Fitting a Helical Minibinder to a CdiI Immunity Protein

How can a binder cover exposed nonpolar side chains while also satisfying the charges, amides and backbone groups scattered among them? That is the problem posed by this site on a CdiI immunity protein domain-containing protein from Methylocystis sp.

The target sequence is: MPAPKPTPEFKSIVGVFCPYADEVYSSAEEMVDAGWQTLLESQLETAKAYIEELVSGKYSEEELRDVWRASNANVSPFRGAEGSCTEFLEFIRSRYDKFERSWESDE

The starting minibinder, 92 residues long, is: SEIREEVEKALKKLKDRLEDVIEALEDRGVDEKELKKIERVLDRQFPRAERLLNRLAEKAGDPEAEEEVMKFLENMLDNSVDFLESLLEEYR

Computed backbone of the complex, before any changes:
């Protein structure tokens, strides 16, 4: 059964995952955090819920790779026999709890 | 270079679309505090996008890199426009 198509919020996150990312970002954490930081506060729960659905155990690795391909992301961190789209999506989800939230900075 | 020209056009298109979206949100009655939060987030993303694209434009001397950068630029624009459209629908 195919996984749900990428949402605009998810596309916004992966939209900053550029070619030559190791020359642009200091770390995978920085890249993924930059993705989360493209979203408004009101969109964070929607993006989190979508990623949680993807990694819920309902979908195969190949179905998740199809979602990634449909998201227009230019890099594939799971190429090769041992790569895991599931693990990378879990990594993205894990940064939800850690990225710096600039809109929560009150002045 | 041709890549720098395309980057400048893309950034202008994004900026123009952003301004249109902010105006549309105001017309839909989004209050001033919420508009300022939205503007703050989007205003931070424009310089980030500019730096990202300028770093990639430095790859212009390699034909394979140029192709990858142009594909990324095209995809980023499509995704950004989709995101801005979804933002408008969210504030109905």
């Amino acid at each position: 059964m195919p996984a749900p198509k990428p949402t605009p919020e998810f596309k916004s996150i992966v939209g900053v995952f550029c070619p030559y990312a190791d020359e642009v970002y200091s770390s995978a954490e920085e890249m993924v955090d930059a993705g989360w930081q493209t979203l408004l506060e009101s969109q964070l729960e929607t993006a989190k819920a979508y990623i949680e659905e993807l990694v819920s155990g309902k979908y195969s690795e190949e179905e998740l790779r199809d979602v990634w391909r449909a998201s227009n992301a230019n890099v594939s961190p799971f190429r090769g026999a041992e790569g895991s789209c599931t693990e990378f999506l879990e990594f993205i989800r894990s940064r939800y709890d850690k990225f710096e939230r600039s809109w929560e900075s009150d002045e | 270079s041709e890549i720098r020209e395309e980057v400048e056009k893309a950034l202008k298109k994004l900026k123009d679309r952003l301004e249109d979206v902010i105006e549309a949100l105001e017309d839909r009655g989004v209050d001033e505090k919420e508009l300022k939060k939205i503007e703050r987030v989007l205003d931070r993303q424009f310089p980030r996008a500019e730096r990202l694209l300028n770093r990639l434009a430095e790859k212009a001397g390699d034909p394979e890199a140029e192709e990858e950068v142009m594909k990324f630029l095209e995809n980023m624009l499509d995704n950004s426009v989709d995101f801005l459209e979804s933002l408008l629908e969210e504030y109905r």

All structures and effects here are computed, not measured, and come from comparing predicted interfaces. Every mutation is in the binder, and each mutant is judged against the parent sequence, meaning the best design so far.

Q: What do R40K in helix 2 and F83Y and S86A in helix 3 do together?

A: The mutant is predicted to bind better and becomes the parent sequence. Tyr83 keeps phenylalanine's packing against target Ser12, Leu39 and Gln43, and adds hydrogen bonds to Gln43 and the Thr38 backbone. Ala86 still rests on target Pro8, while Lys40 trades a salt bridge with target Glu107 for contact with Asp106. The new hydroxyl plausibly suits this partly polar patch, but no mutation can be credited alone.

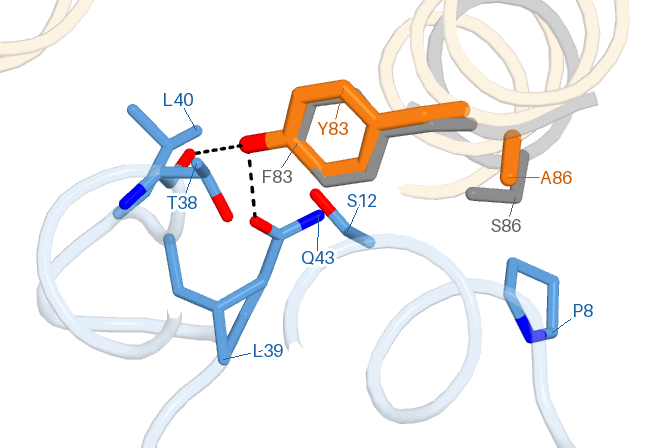
F83Y and S86A near target Pro8, Thr38 and Gln43, with old side chains gray, new ones orange and target residues blue. In every panel, a dashed line is a polar contact in that particular model; the text goes by what most predictions agree on, which may be fewer bonds.

Q: How does M76I, in helix 3, fare?

A: It is computed to be strongly unfavorable. Met76 only grazes target Gly15, yet the mutant has no reliable placement on the target. A branched isoleucine may fit poorly where flexible methionine can adapt.

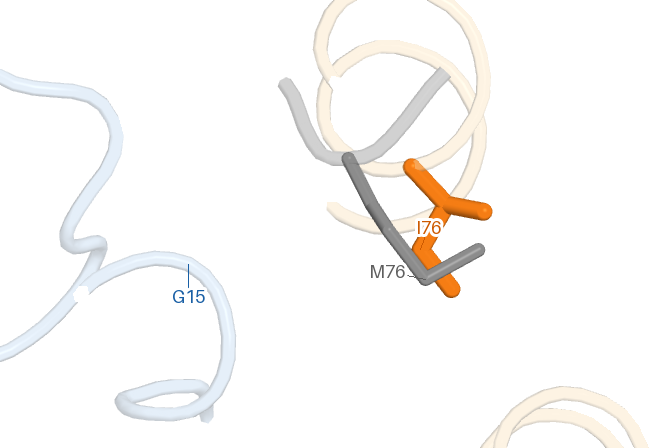
M76I beside target Gly15.

Q: What about K37N, in helix 2?

A: This mutant is expected to be a much weaker binder, and its binding mode is uncertain. Lys37 has no lasting contact with the target, so the contacts do not explain the loss.

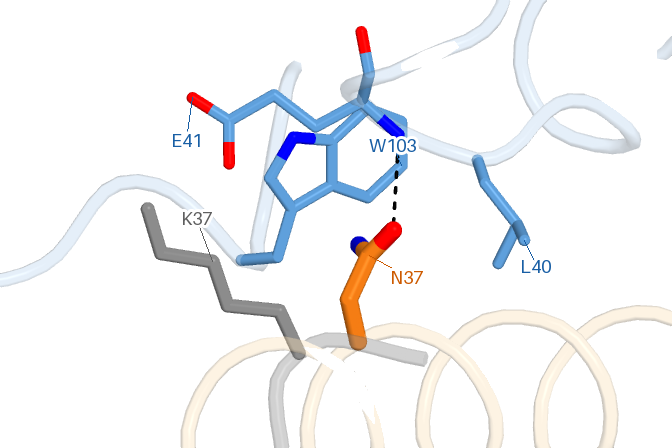
K37N with target Leu40, Glu41 and Trp103.

Q: What happens when L87V shortens a side chain late in helix 3?

A: The mutation is computed to be favorable and is carried forward. Valine keeps leucine's contact with target Leu40, and binder Tyr83 now also reaches target Glu9. The smaller side chain may let this end of the helix settle more comfortably.

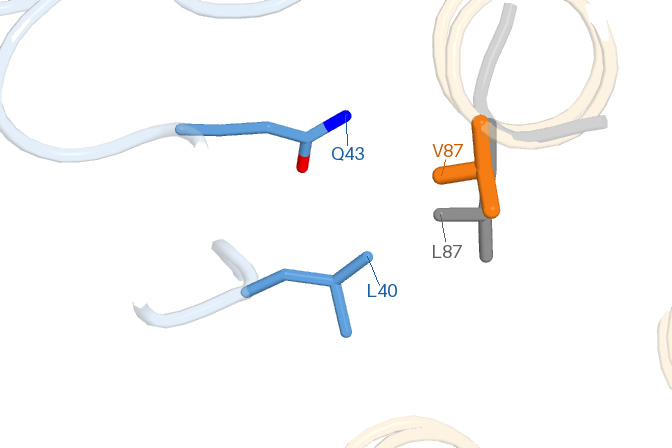
L87V next to target Leu40 and Gln43.

Q: How does K59H, in helix 2, compare?

A: It is predicted to bind far worse. Lys59 lies against target Tyr20 and forms a salt bridge with Glu23, whereas the mutant yields no trustworthy complex. Histidine, shorter and mostly neutral, probably cannot do both jobs.

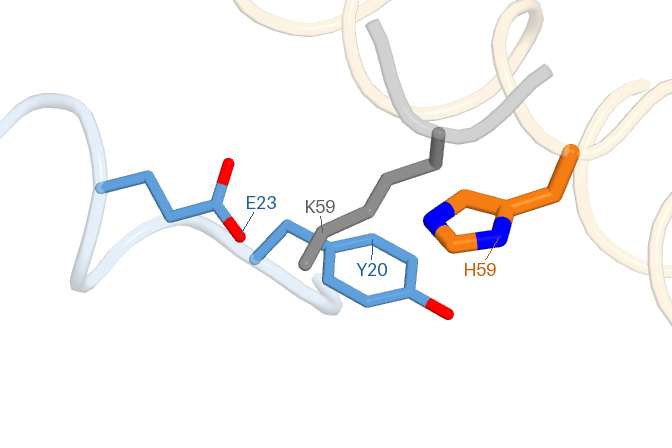
K59H with target Tyr20 and Glu23.

Q: What follows from E68S, in helix 3?

A: The result is expected to be a far weaker binder. Glu68 packs against target Pro19 and Tyr20 and hydrogen bonds to that tyrosine. Serine is probably too short to do the same, though the mutant's position is too uncertain to tell.

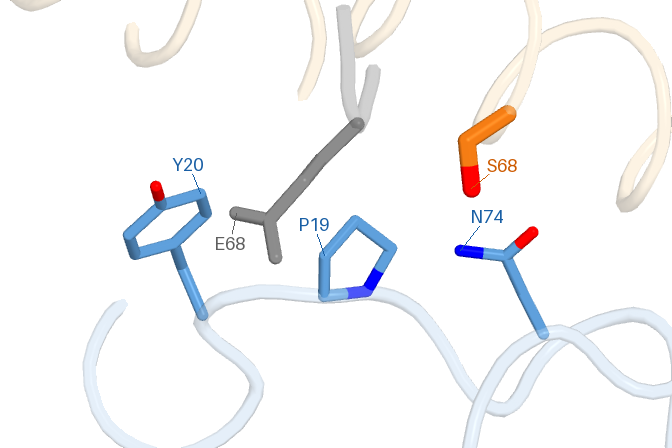
E68S near target Pro19 and Tyr20, with the mutant laid onto the parent's pose.

Q: What does K37R do in helix 2?

A: It is computed to be highly unfavorable. Where lysine has no steady partner, arginine forms a salt bridge with target Glu41 and touches Trp103. Other contacts appear too, although binder Arg48 stops packing against target Gln37. These changes do not explain so large a drop, and they show that added contacts need not improve a design.

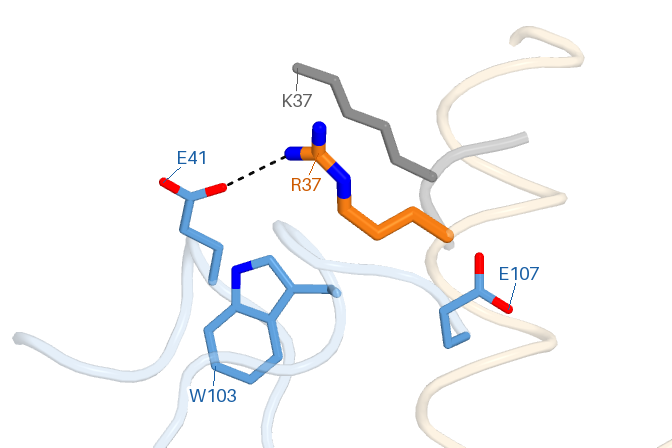
K37R among target Glu41, Trp103 and Glu107.

Q: Suppose R44H in helix 2 joins E64K and N79S in helix 3?

A: The mutant is predicted to bind much worse, with no dependable docking. In the parent sequence, Arg44 hydrogen bonds to target Ser102, and Asn79 to target Asn72 and the backbones of Lys11 and Ser71. Binder Glu64 has no steady partner on the target. The shorter residues at 44 and 79 may break those bonds, but the three effects cannot be separated.

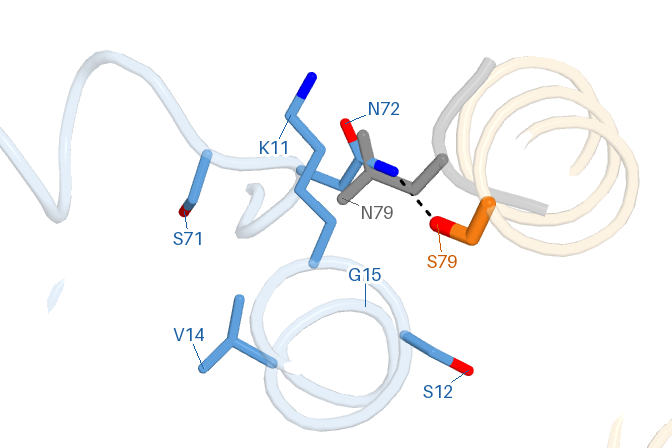
N79S with target Lys11, Ser71 and Asn72.

Q: What if V41G removes a side chain from helix 2?

A: Predicted binding is about the same, and the parent sequence stays. Val41 touches target Leu40 and Trp103, and glycine gives up both contacts, which suggests that they contribute little.

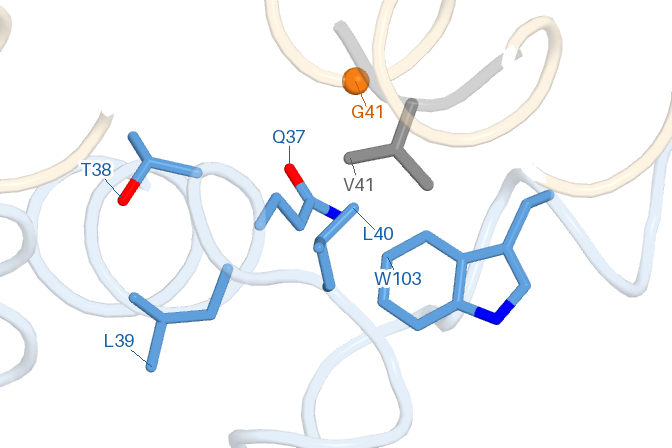
V41G near target Leu40 and Trp103.

Q: How do I38L in helix 2 and D78R and Y83L in helix 3 fare together?

A: The combination is computed to be very unfavorable and leaves the complex poorly defined. In the parent sequence, Ile38 meets target Leu40, Asp78 brushes target Asn72, and Tyr83 hydrogen bonds to target Gln43 and the Leu40 backbone. Leucine at 83 lacks both ring and hydroxyl, which is one possible cause.

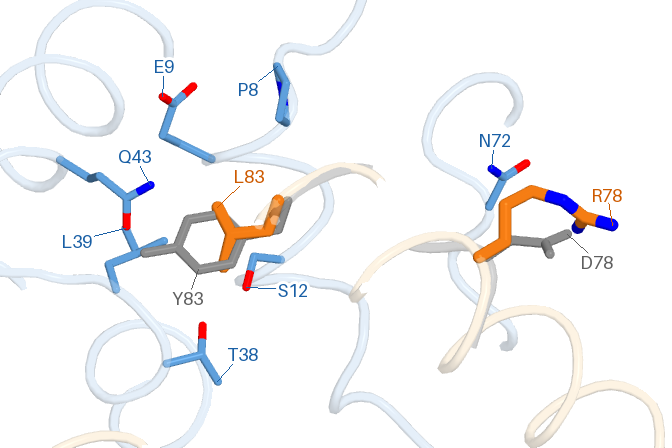
Y83L and D78R with target Ser12, Leu39, Gln43 and Asn72.

Q: And I38R with D78N?

A: This pair is expected to give a much weaker binder, and no convincing arrangement emerges. Arginine puts a charge where Ile38 meets the target's nonpolar Leu40, a likely mismatch. Neutralizing binder Asp78, at the edge of target Asn72, may also matter.

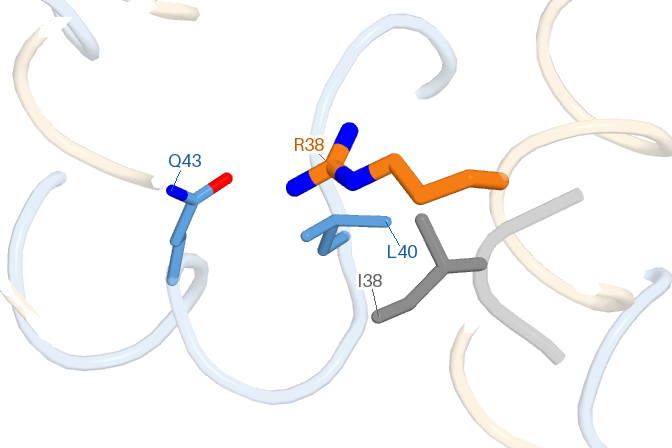
I38R near target Leu40 and Gln43, with the mutant laid onto the parent's pose.

Q: What comes of K37I and L52E in helix 2, plus Y83A in helix 3?

A: The mutant is predicted to bind far worse and cannot be placed with confidence. Glutamate brings a charge to where Leu52 covers target Cys18 and Val24, and alanine removes the ring that lies against target Ser12, Leu39 and Gln43. Either could be costly, as could replacing binder Lys37, given its single mutants.

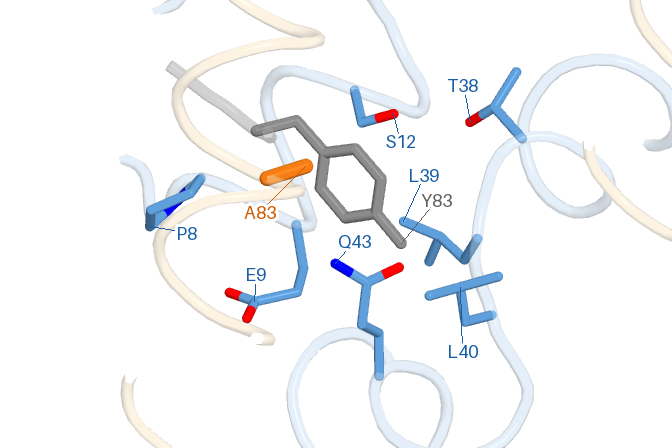
Y83A with target Glu9, Ser12, Leu39 and Gln43.

Q: What is the effect of R55I in helix 2 with D82Y in helix 3?

A: It is computed to be strongly unfavorable. Ile55 touches target Tyr20 and Glu23 but loses arginine's hydrogen bond to the Glu23 backbone. Tyr82 meets target Pro8 in place of aspartate's salt bridge with Lys11. Contacts also shift along helix 2, where binder Ile38 and Val41 leave target Leu40. The new packing apparently fails to repay these losses.

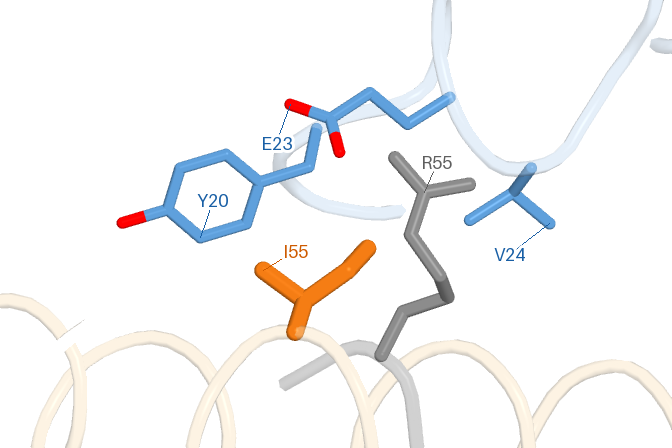
R55I with target Tyr20, Glu23 and Val24, the old binder laid onto the new pose.

Q: What about E6F, R44L and F72V, one in each helix?

A: The mutant is expected to be a far weaker binder. Binder position 6 stays clear of the target, and Leu44 cannot make arginine's hydrogen bond to target Ser102. Val72 keeps target Pro19 and Asn74 but loses Val16 and Cys18, while binder Ala65 parts from target Tyr20. Thinner coverage of this loop may contribute.

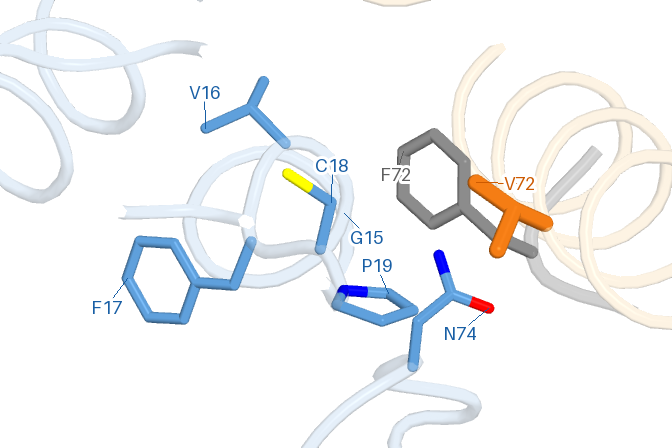
F72V against target Val16, Cys18, Pro19 and Asn74.

Q: How do A65E, F72M and D82E, all in helix 3, turn out?

A: The mutant is predicted to bind much worse. Glu82 preserves the salt bridge with target Lys11, but Glu65 only skims target Tyr20, where alanine sat snugly. Methionine at 72, like valine, loses target Val16 and Cys18. This hints that the flat ring matters, although neither mutant isolates it.

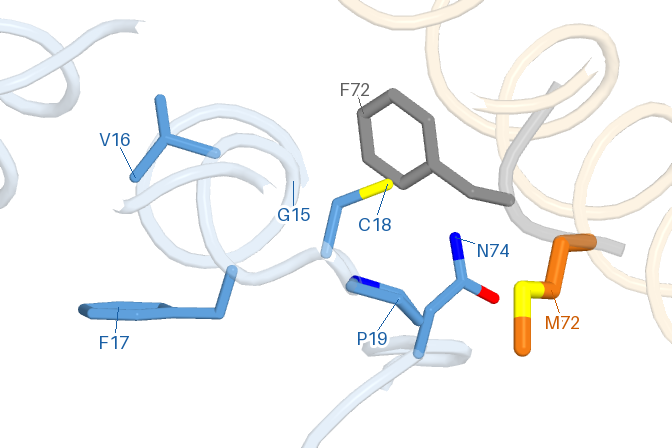
F72M against target Val16, Cys18, Pro19 and Asn74.

Q: What do L42F in helix 2 and E90S in helix 3 do?

A: The mutant is expected to be a stronger binder, and both mutations are kept. Neither residue at binder position 42 holds a target contact, and Ser90 gives up glutamate's hydrogen bonds to target Ser42 and Gln43. Elsewhere, binder Leu56 gains packing against target Cys18 and binder Lys59 against target Glu23, while binder Arg48 loses its packing against target Gln37. The direct contacts do not explain the gain, which may reflect a small adjustment of the helices.

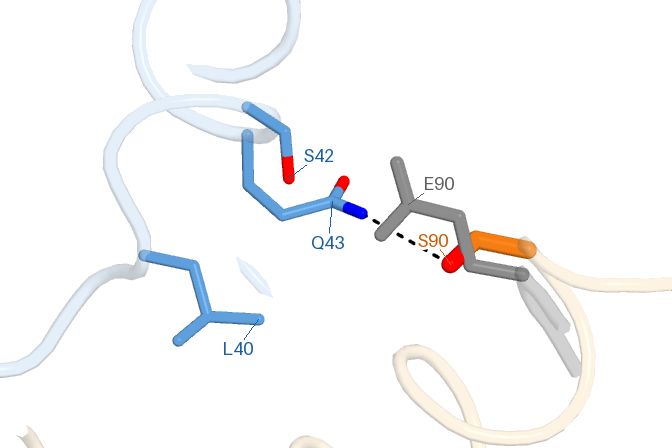
E90S near target Leu40, Ser42 and Gln43.

That mutant is the best design overall. It carries R40K, L42F, F83Y, S86A, L87V and E90S, and is predicted to bind far better than the start, with a confidently modelled interface.

Its sequence is: SEIREEVEKALKKLKDRLEDVIEALEDRGVDEKELKKIEKVFDRQFPRAERLLNRLAEKAGDPEAEEEVMKFLENMLDNSVDYLEAVLESYR

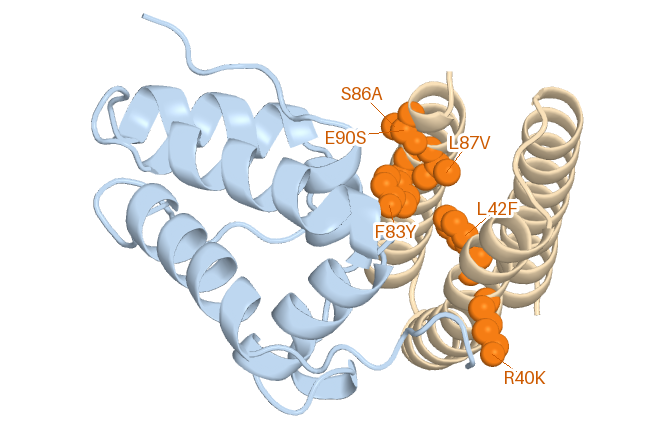
The final complex, with the target pale blue, the binder pale orange and side chains that differ from the start as orange spheres.

For this target, the predictions favor two helices that combine nonpolar packing with well-placed polar groups. Binder Phe72, Leu52, Leu56 and a small Ala65 cover the target stretch from Val16 to Tyr25. Binder Ile38 and a compact Val87 meet target Leu40, with binder Tyr83 supplying both a ring and a hydroxyl nearby.

Around these patches, the favored designs keep long polar side chains at binder Arg44, Arg55, Lys59 and Glu68, a hydrogen-bonding amide at Asn79, and an acid at 82 facing target Lys11. The predictions disfavor shortening binder Lys59 or Glu68 and, on evidence from combined mutations only, removing the rings at 72 and 83 or placing charges at 38, 52 and 65. They also favor leaving binder Lys37 and Met76 alone, even though these residues make little or no contact with the target.